Interviewer: The target is a DUF4280 domain-containing protein from Actinomycetes: MSMNLLHVNATVTCPHGGQATVSPGQNRVAVSSQLVAVQSDIYTISGCPFTVGSKPQPCLTIRWVRPSVSIKVNGVPALLEDSVGLCLSAEQIPQGPPRIVTVQRRAGGR

The starting design is a 65-residue minibinder: DDEVELDVPDVDDVTVTVIDADGNTTTVTKRVDDNGIVKVTVKPGTKVTLKAGDDIFDLQFLPPN

The two are predicted to dock like this:
Amino acid sequence: MSMNLLHVNATVTCPHGGQATVSPGQNRVAVSSQLVAVQSDIYTISGCPFTVGSKPQPCLTIRWVRPSVSIKVNGVPALLEDSVGLCLSAEQIPQGPPRIVTVQRRAGGR
Amino acid sequence: DDEVELDVPDVDDVTVTVIDADGNTTTVTKRVDDNGIVKVTVKPGTKVTLKAGDDIFDLQFLPPN
């Protein structure tokens, strides 16, 4: 099992290129000097260009439906590279999974 | 105190390395229980490395406000 913990500054996008930012749901545990991302965090997506026909329907939030099964911090499941979620519109319509693009593993390099 | 729980049913034990606020390092091995669970209670301001098989978790537990 080869998994990295997500932290609040990891790159997460919707399938349409919108960028997620996080309001942390815990402030006790960090990885790489950044708070560990957990299922209770609030992820908000900006810049999604998705449309249905000609009507804009951007992804706005992420609901994490399968967080990590291997690690909890203070009783809350952490998020990992293999976490599964749904990017949702303002109407709470699922519009595809979030993409967890890169979690840094190496000092000094990308 | 804070707690980390690992659910690692395919692993026999977890190596826990704790670096306290003074920089002292302690390493212990915890056996994975019959349910595949290891729980680690950690004091604030501590760094902890958990090694479960090939997975390594390097955690920092922040001091209280």

Designer: The structures here are computed rather than measured, and every effect on binding is a prediction.

Interviewer: The first trial is E5S in the binder, whose E5 makes a backbone hydrogen bond with target K72. Is the binder predicted to attach better afterward?

Designer: No, about as before, so the starting design remains the current lead. Serine keeps the bond, although binder Q60 stops resting against target A30. Backbone pairing probably matters more here than the glutamate side chain.

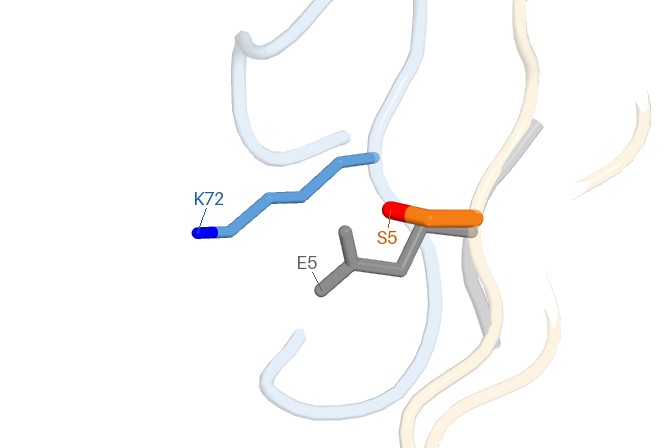
E5S beside target K72, with the old side chain gray, the new one orange and the target blue. Dashes in these pictures mark polar contacts in a single prediction; some don't hold up in repeat predictions, and the text doesn't count them.

Interviewer: Binder V4 sits against target I71, while binder D54 has no lasting contact. Do V4E and D54E together compromise predicted binding?

Designer: Yes, severely, and the binder has no reliable placement on the target. A charge against the nonpolar isoleucine is the likelier cause, but this trial doesn't separate the substitutions.

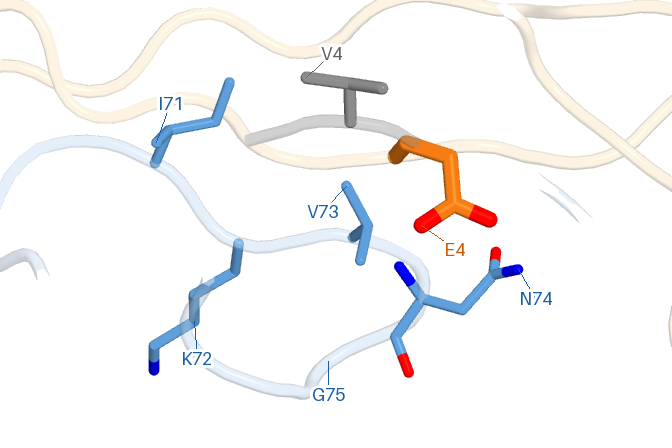
V4E, overlaid on the earlier design's pose, with target I71, K72, V73, N74 and G75.

Interviewer: Binder D58 grazes target A30 and V31, and binder F61 leans on target V29. With D58W and F61E, would the modelled hold be firmer?

Designer: No, far less firm, with no clear docking arrangement. Trading an aromatic ring for a carboxylate probably spoils the nonpolar contact with target V29, though the bulky tryptophan could also contribute.

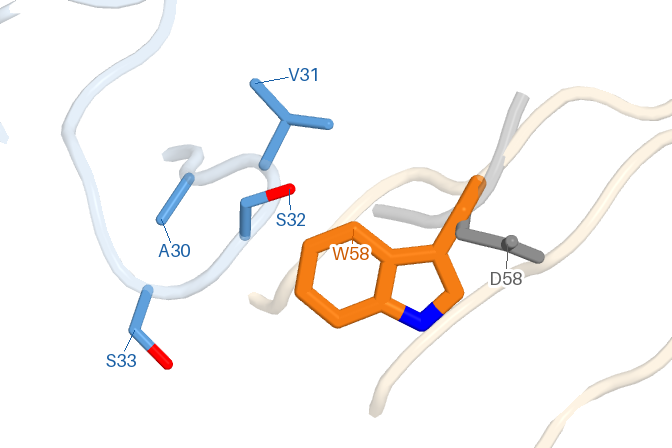
D58W, overlaid on the earlier design's pose, with target A30, V31, S32 and S33.

Interviewer: Binder F57 nestles against target L5 and I71. Is complex formation predicted to be favored or disfavored by F57Y?

Designer: Favored, and F57Y joins the current lead. Tyrosine touches the same residues, so those contacts don't explain the gain. It may preserve the ring's packing while its hydroxyl better suits a partly exposed edge.

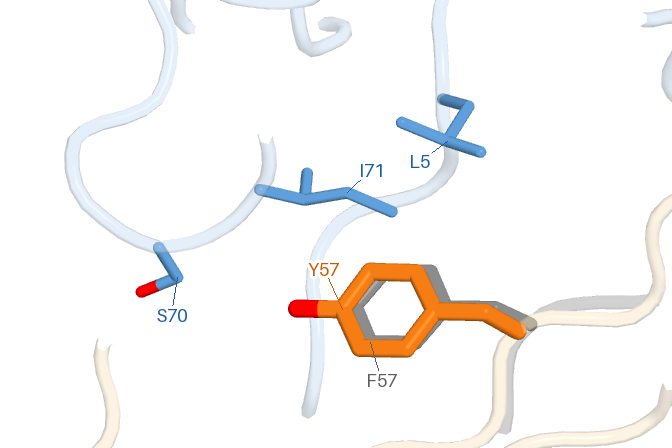
F57Y with target L5, S70 and I71.

Interviewer: Binder K43 lies in a loop with no persistent target contact. After K43P, is the binder expected to attach better?

Designer: No, about as well as before, and the current lead stands. Proline doesn't engage the target either, and the loop apparently tolerates its restricted backbone.

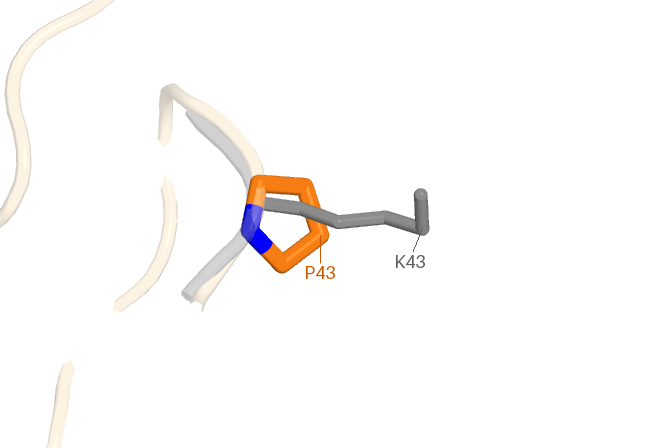
K43P, with no target residue near enough to draw.

Interviewer: Binder L6 rests on target I71, and binder P44 just brushes target R28. Do L6S and P44Y compromise binding relative to the current lead?

Designer: Yes, the predicted loss is large, and the binder's position becomes uncertain. Small, polar serine probably cannot cover the isoleucine as leucine does. Replacing the loop proline may do damage too.

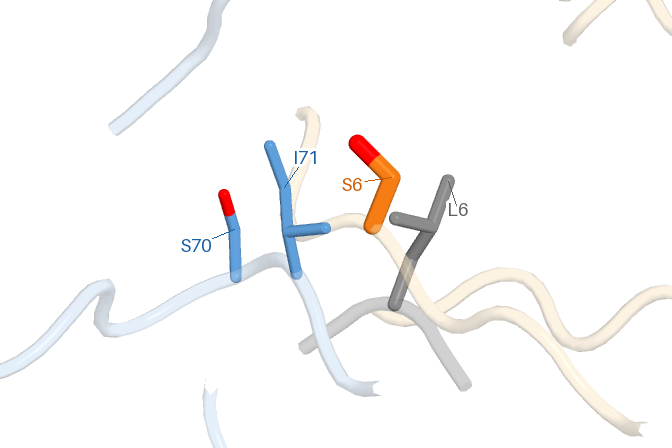
L6S with target S70 and I71.

Interviewer: Binder E5 pairs with the backbone of target K72 and also packs against that residue, while binder L59 contacts target V29. Would E5D with L59F give a firmer hold?

Designer: No, a much weaker one is predicted. Aspartate keeps only the backbone bond. Phenylalanine reaches target L5, V29 and V36, but binder V4 and L6 lose target I71, and binder D2 stops packing against target N74. The larger ring may wedge the binder's first strand away, or aspartate, a poor strand former, may unsettle it.

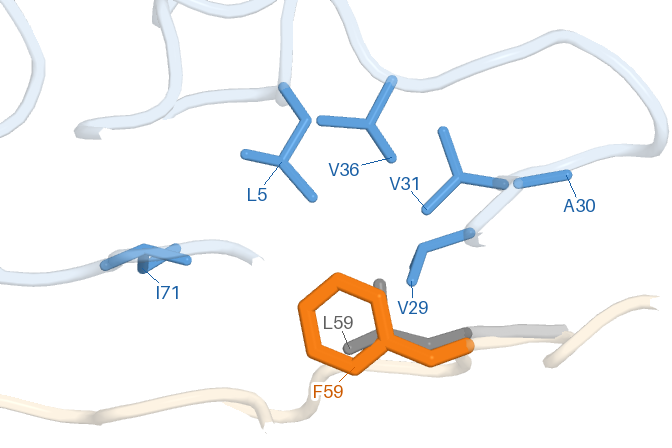
L59F with target L5, V29, A30, V31, V36 and I71.

Interviewer: Binder D54 scarcely reaches target S2, and binder D58 only skims target A30 and V31. Do D54T and D58I favor or disfavor the modelled complex?

Designer: Neither, so they aren't kept. Both new residues make the same glancing contacts, which suggests that neither negative charge is essential.

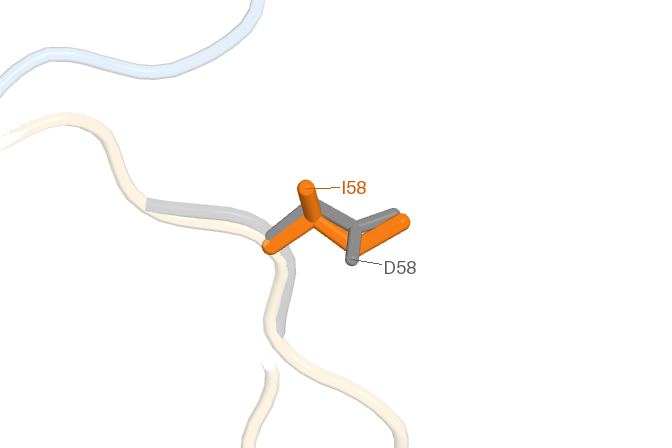
D58I, with no target residue close enough to show.

Interviewer: Binder D1 has no stable contact. Binder Q60 pairs backbones with target A30 and hydrogen bonds to the backbone of target S33. After D1S and Q60E, does the binder attach better?

Designer: Yes, it is predicted to, and both enter the current lead. Glutamate keeps those bonds, packs against target A30 and adds a hydrogen bond to target S33, while binder S1 stays uninvolved. A carboxylate is a good acceptor for a serine hydroxyl, which could explain the gain, but neither substitution is tested alone.

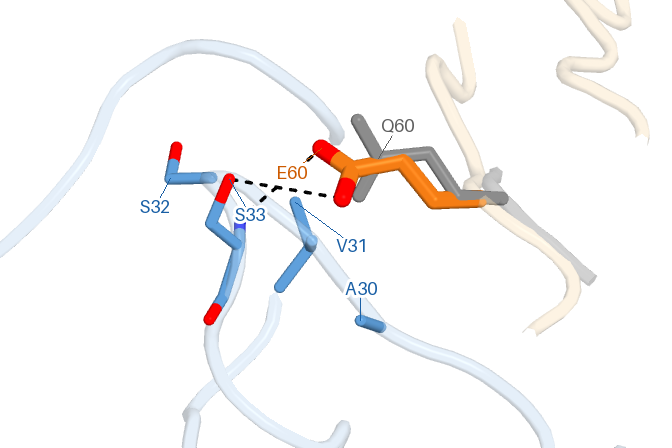
Q60E with target A30, V31, S32 and S33.

Interviewer: Binder D7 shares a backbone hydrogen bond with target S70, and binder D13 has no regular partner on the target. Do D7R and D13E compromise computed binding?

Designer: Yes, greatly. Arginine retains the backbone bond and binder E13 stays off the interface, so the contacts offer no explanation.

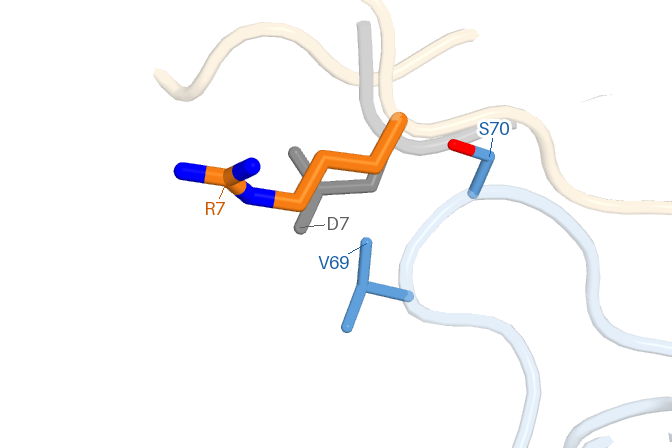
D7R with target V69 and S70.

Interviewer: With D7R alone, at that same pairing with target S70, would the binder hold on more firmly than the current lead?

Designer: No, far less firmly in the prediction, so D7R is enough to cause a large loss. Arginine even adds packing and another hydrogen bond with target S70, although binder D2 no longer packs against target N74. The charge reversal may be unfavorable near a target site rich in basic residues.

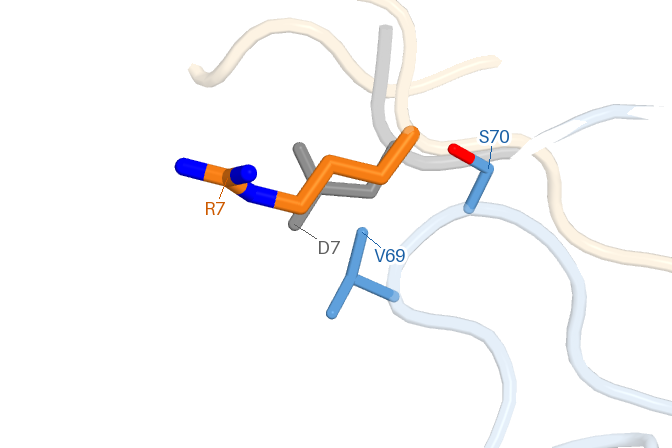
D7R as a single substitution, with target V69 and S70.

Interviewer: Binder L59 lies against target V29. Is complex formation favored or disfavored by L59A?

Designer: Strongly disfavored in the modelling, which yields no dependable binding position. Alanine is still nonpolar but much smaller, so this spot seems to need leucine's bulk to fill the space between the proteins.

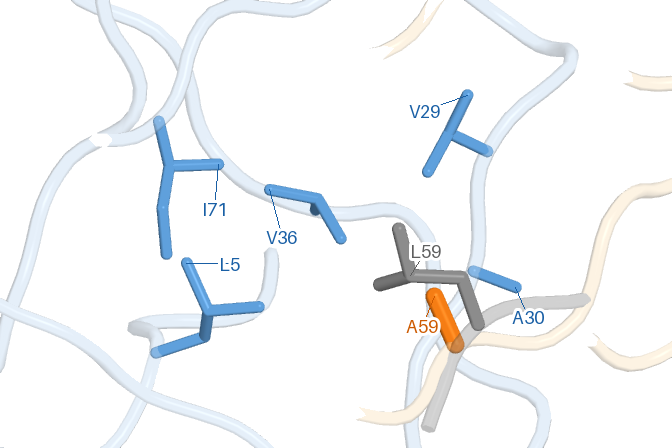
L59A with target L5, V29, A30, V36 and I71.

Interviewer: Binder D54 lightly touches target S2, and binder I56 pairs backbones with target G108. After D54Q and I56V, is predicted attachment better?

Designer: No, much the same, and neither is carried forward. Glutamine has no consistent contact, while valine keeps the backbone bond. Like isoleucine, valine is beta-branched and comfortable in a strand, which probably makes the exchange easy.

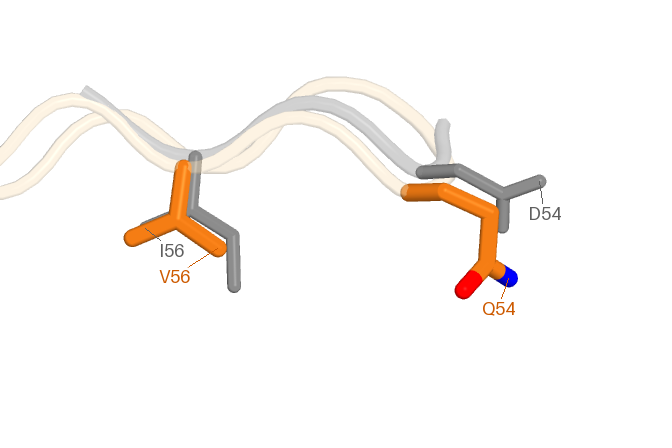
I56V and D54Q, with no target residue near enough to draw.

Interviewer: Binder E60 engages target A30 and S33, while binder L62 lies along target R28 and bonds to it through the backbone. Do E60I and L62K compromise binding?

Designer: Yes, predicted binding falls sharply, and no convincing arrangement emerges. Isoleucine cannot make side-chain hydrogen bonds to the serine, and lysine brings a positive charge beside the arginine. Either or both could be responsible.

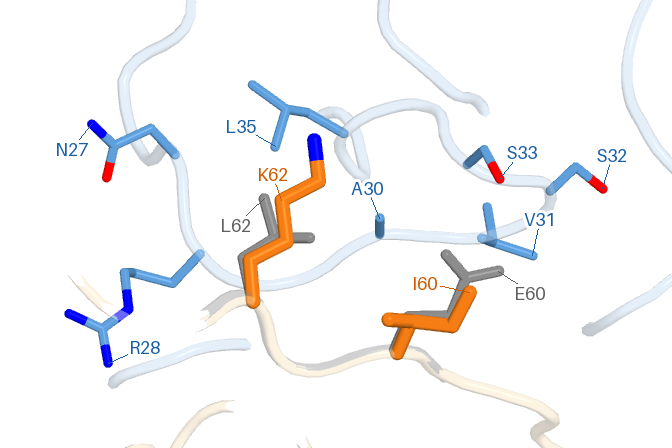
L62K and E60I with target N27, R28, A30, V31, S32, S33 and L35.

Interviewer: Binder D12 is a loop residue without a sustained target contact. Would D12T make the expected grip firmer?

Designer: No, about as firm as before, so the current lead is unchanged. Threonine also stays clear of the target, which probably explains the tolerance. Elsewhere, binder D55 settles against target S2 with no evident benefit.

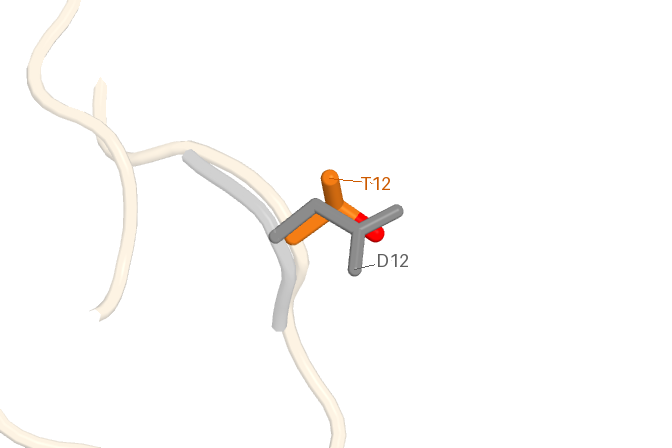
D12T, with no target residue close enough to show.

Interviewer: Binder V4 contacts target I71, and binder E5 both pairs with and rests against target K72. Do V4S and E5D favor or disfavor the predicted complex?

Designer: They disfavor it heavily, leaving the binder's placement unresolved. Both polar replacements for binder V4 accompany large losses, consistent with a need for nonpolar packing there. But E5D also appears in an earlier large loss, so the blame can't be divided.

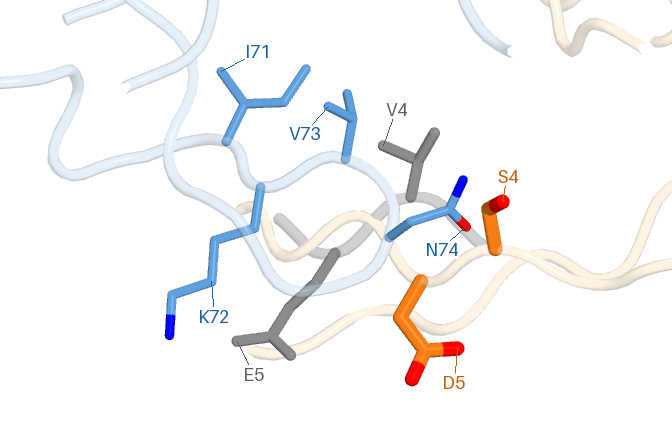
E5D and V4S, overlaid on the earlier design's pose, with target I71, K72, V73 and N74.

Interviewer: Binder I56 has that backbone bond with target G108. After I56V alone, does the binder attach better?

Designer: No, it is predicted to attach about as before, so the current lead keeps isoleucine. This time valine has no lasting target contact, which suggests that the bond contributes little.

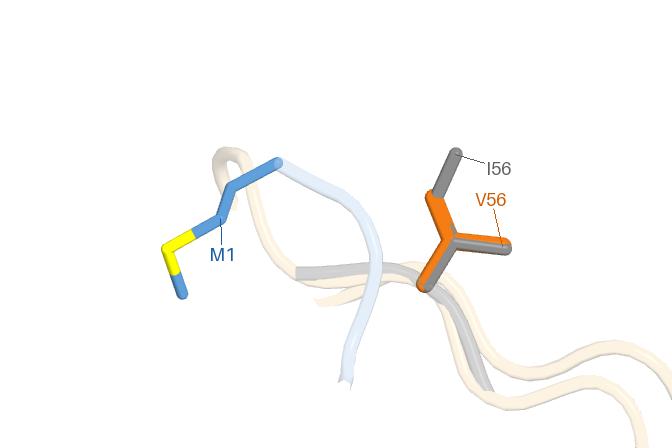
I56V with target M1.

Interviewer: Binder L59 covers target V29, and binder E60 bonds with target A30 and S33. Do L59Q and E60Q compromise binding?

Designer: Yes, the predicted loss is large, with no trustworthy docking position. Earlier leads dock with glutamine at binder position 60, so I suspect mainly the polar amide replacing leucine, though reversing Q60E may add to the cost.

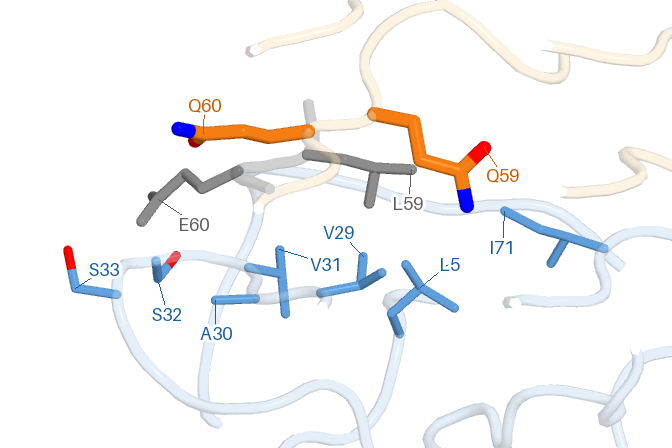
E60Q and L59Q, overlaid on the earlier design's pose, with target L5, V29, A30, V31, S32, S33 and I71.

Interviewer: Binder P63 sits in a loop, with its backbone hydrogen bonded to target R28. With P63E, would the binder hold on more firmly?

Designer: No, the modelled hold is about the same, so it isn't kept. Glutamate only grazes the arginine and forms no salt bridge. Binder P64 now rests against target R28, perhaps offsetting the lost bond.

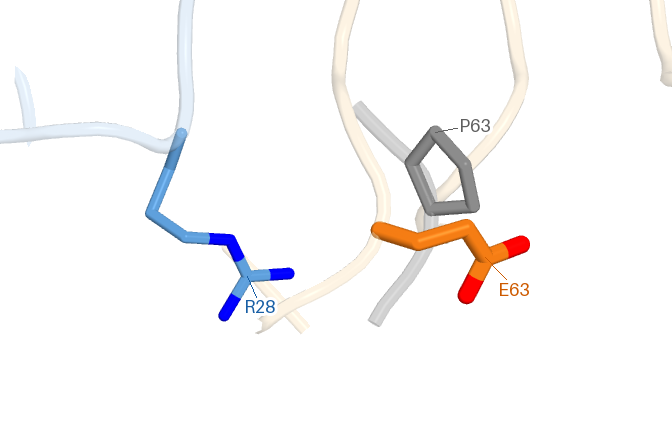
P63E with target R28.

Interviewer: Which design is best overall?

Designer: The one carrying D1S, F57Y and Q60E, which has a confidently modelled interface and is predicted to bind far better than the start: SDEVELDVPDVDDVTVTVIDADGNTTTVTKRVDDNGIVKVTVKPGTKVTLKAGDDIYDLEFLPPN

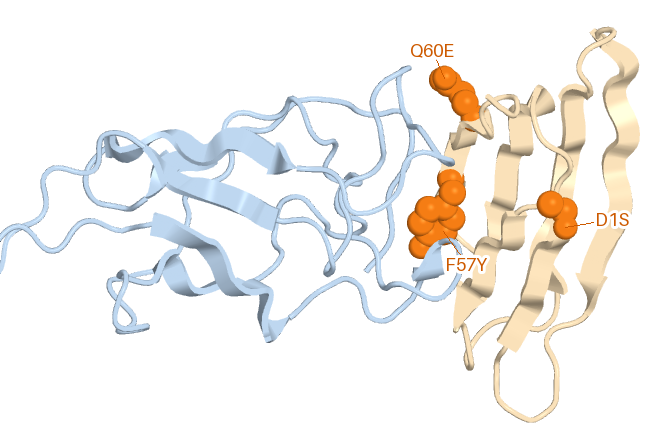
The whole final complex, with the target pale blue, the binder pale orange and the side chains changed from the start as orange spheres.

Interviewer: What does this target want from a binder?

Designer: The predictions favor two binder strands pairing with the target's backbone. Binder E3, E5 and D7 pair with target N74, K72 and S70. Along the other strand and into the following loop, binder D58, E60 and L62 pair with target R106, A30 and R28.

Nonpolar side chains appear to carry the packing: binder V4 and L6 on target I71, binder L59 and F61 on target V29, and binder L62 along target R28. At binder position 57, tyrosine is favored over phenylalanine, and in the final complex it touches target L5, I71 and A107 through G109. Acidic residues seem to suit the edges, with binder D2 forming a salt bridge to target R28, binder E60 bonding to target S33, and aspartate retained at binder position 7.

The clearest things to avoid are alanine at binder position 59 and arginine at binder position 7, each predicted to be very costly alone. Paired substitutions also argue, less directly, against polar residues in the nonpolar patch, phenylalanine at binder position 59 and aspartate at binder position 5. The changes tried at binder loop positions 12, 43 and 63 make little predicted difference.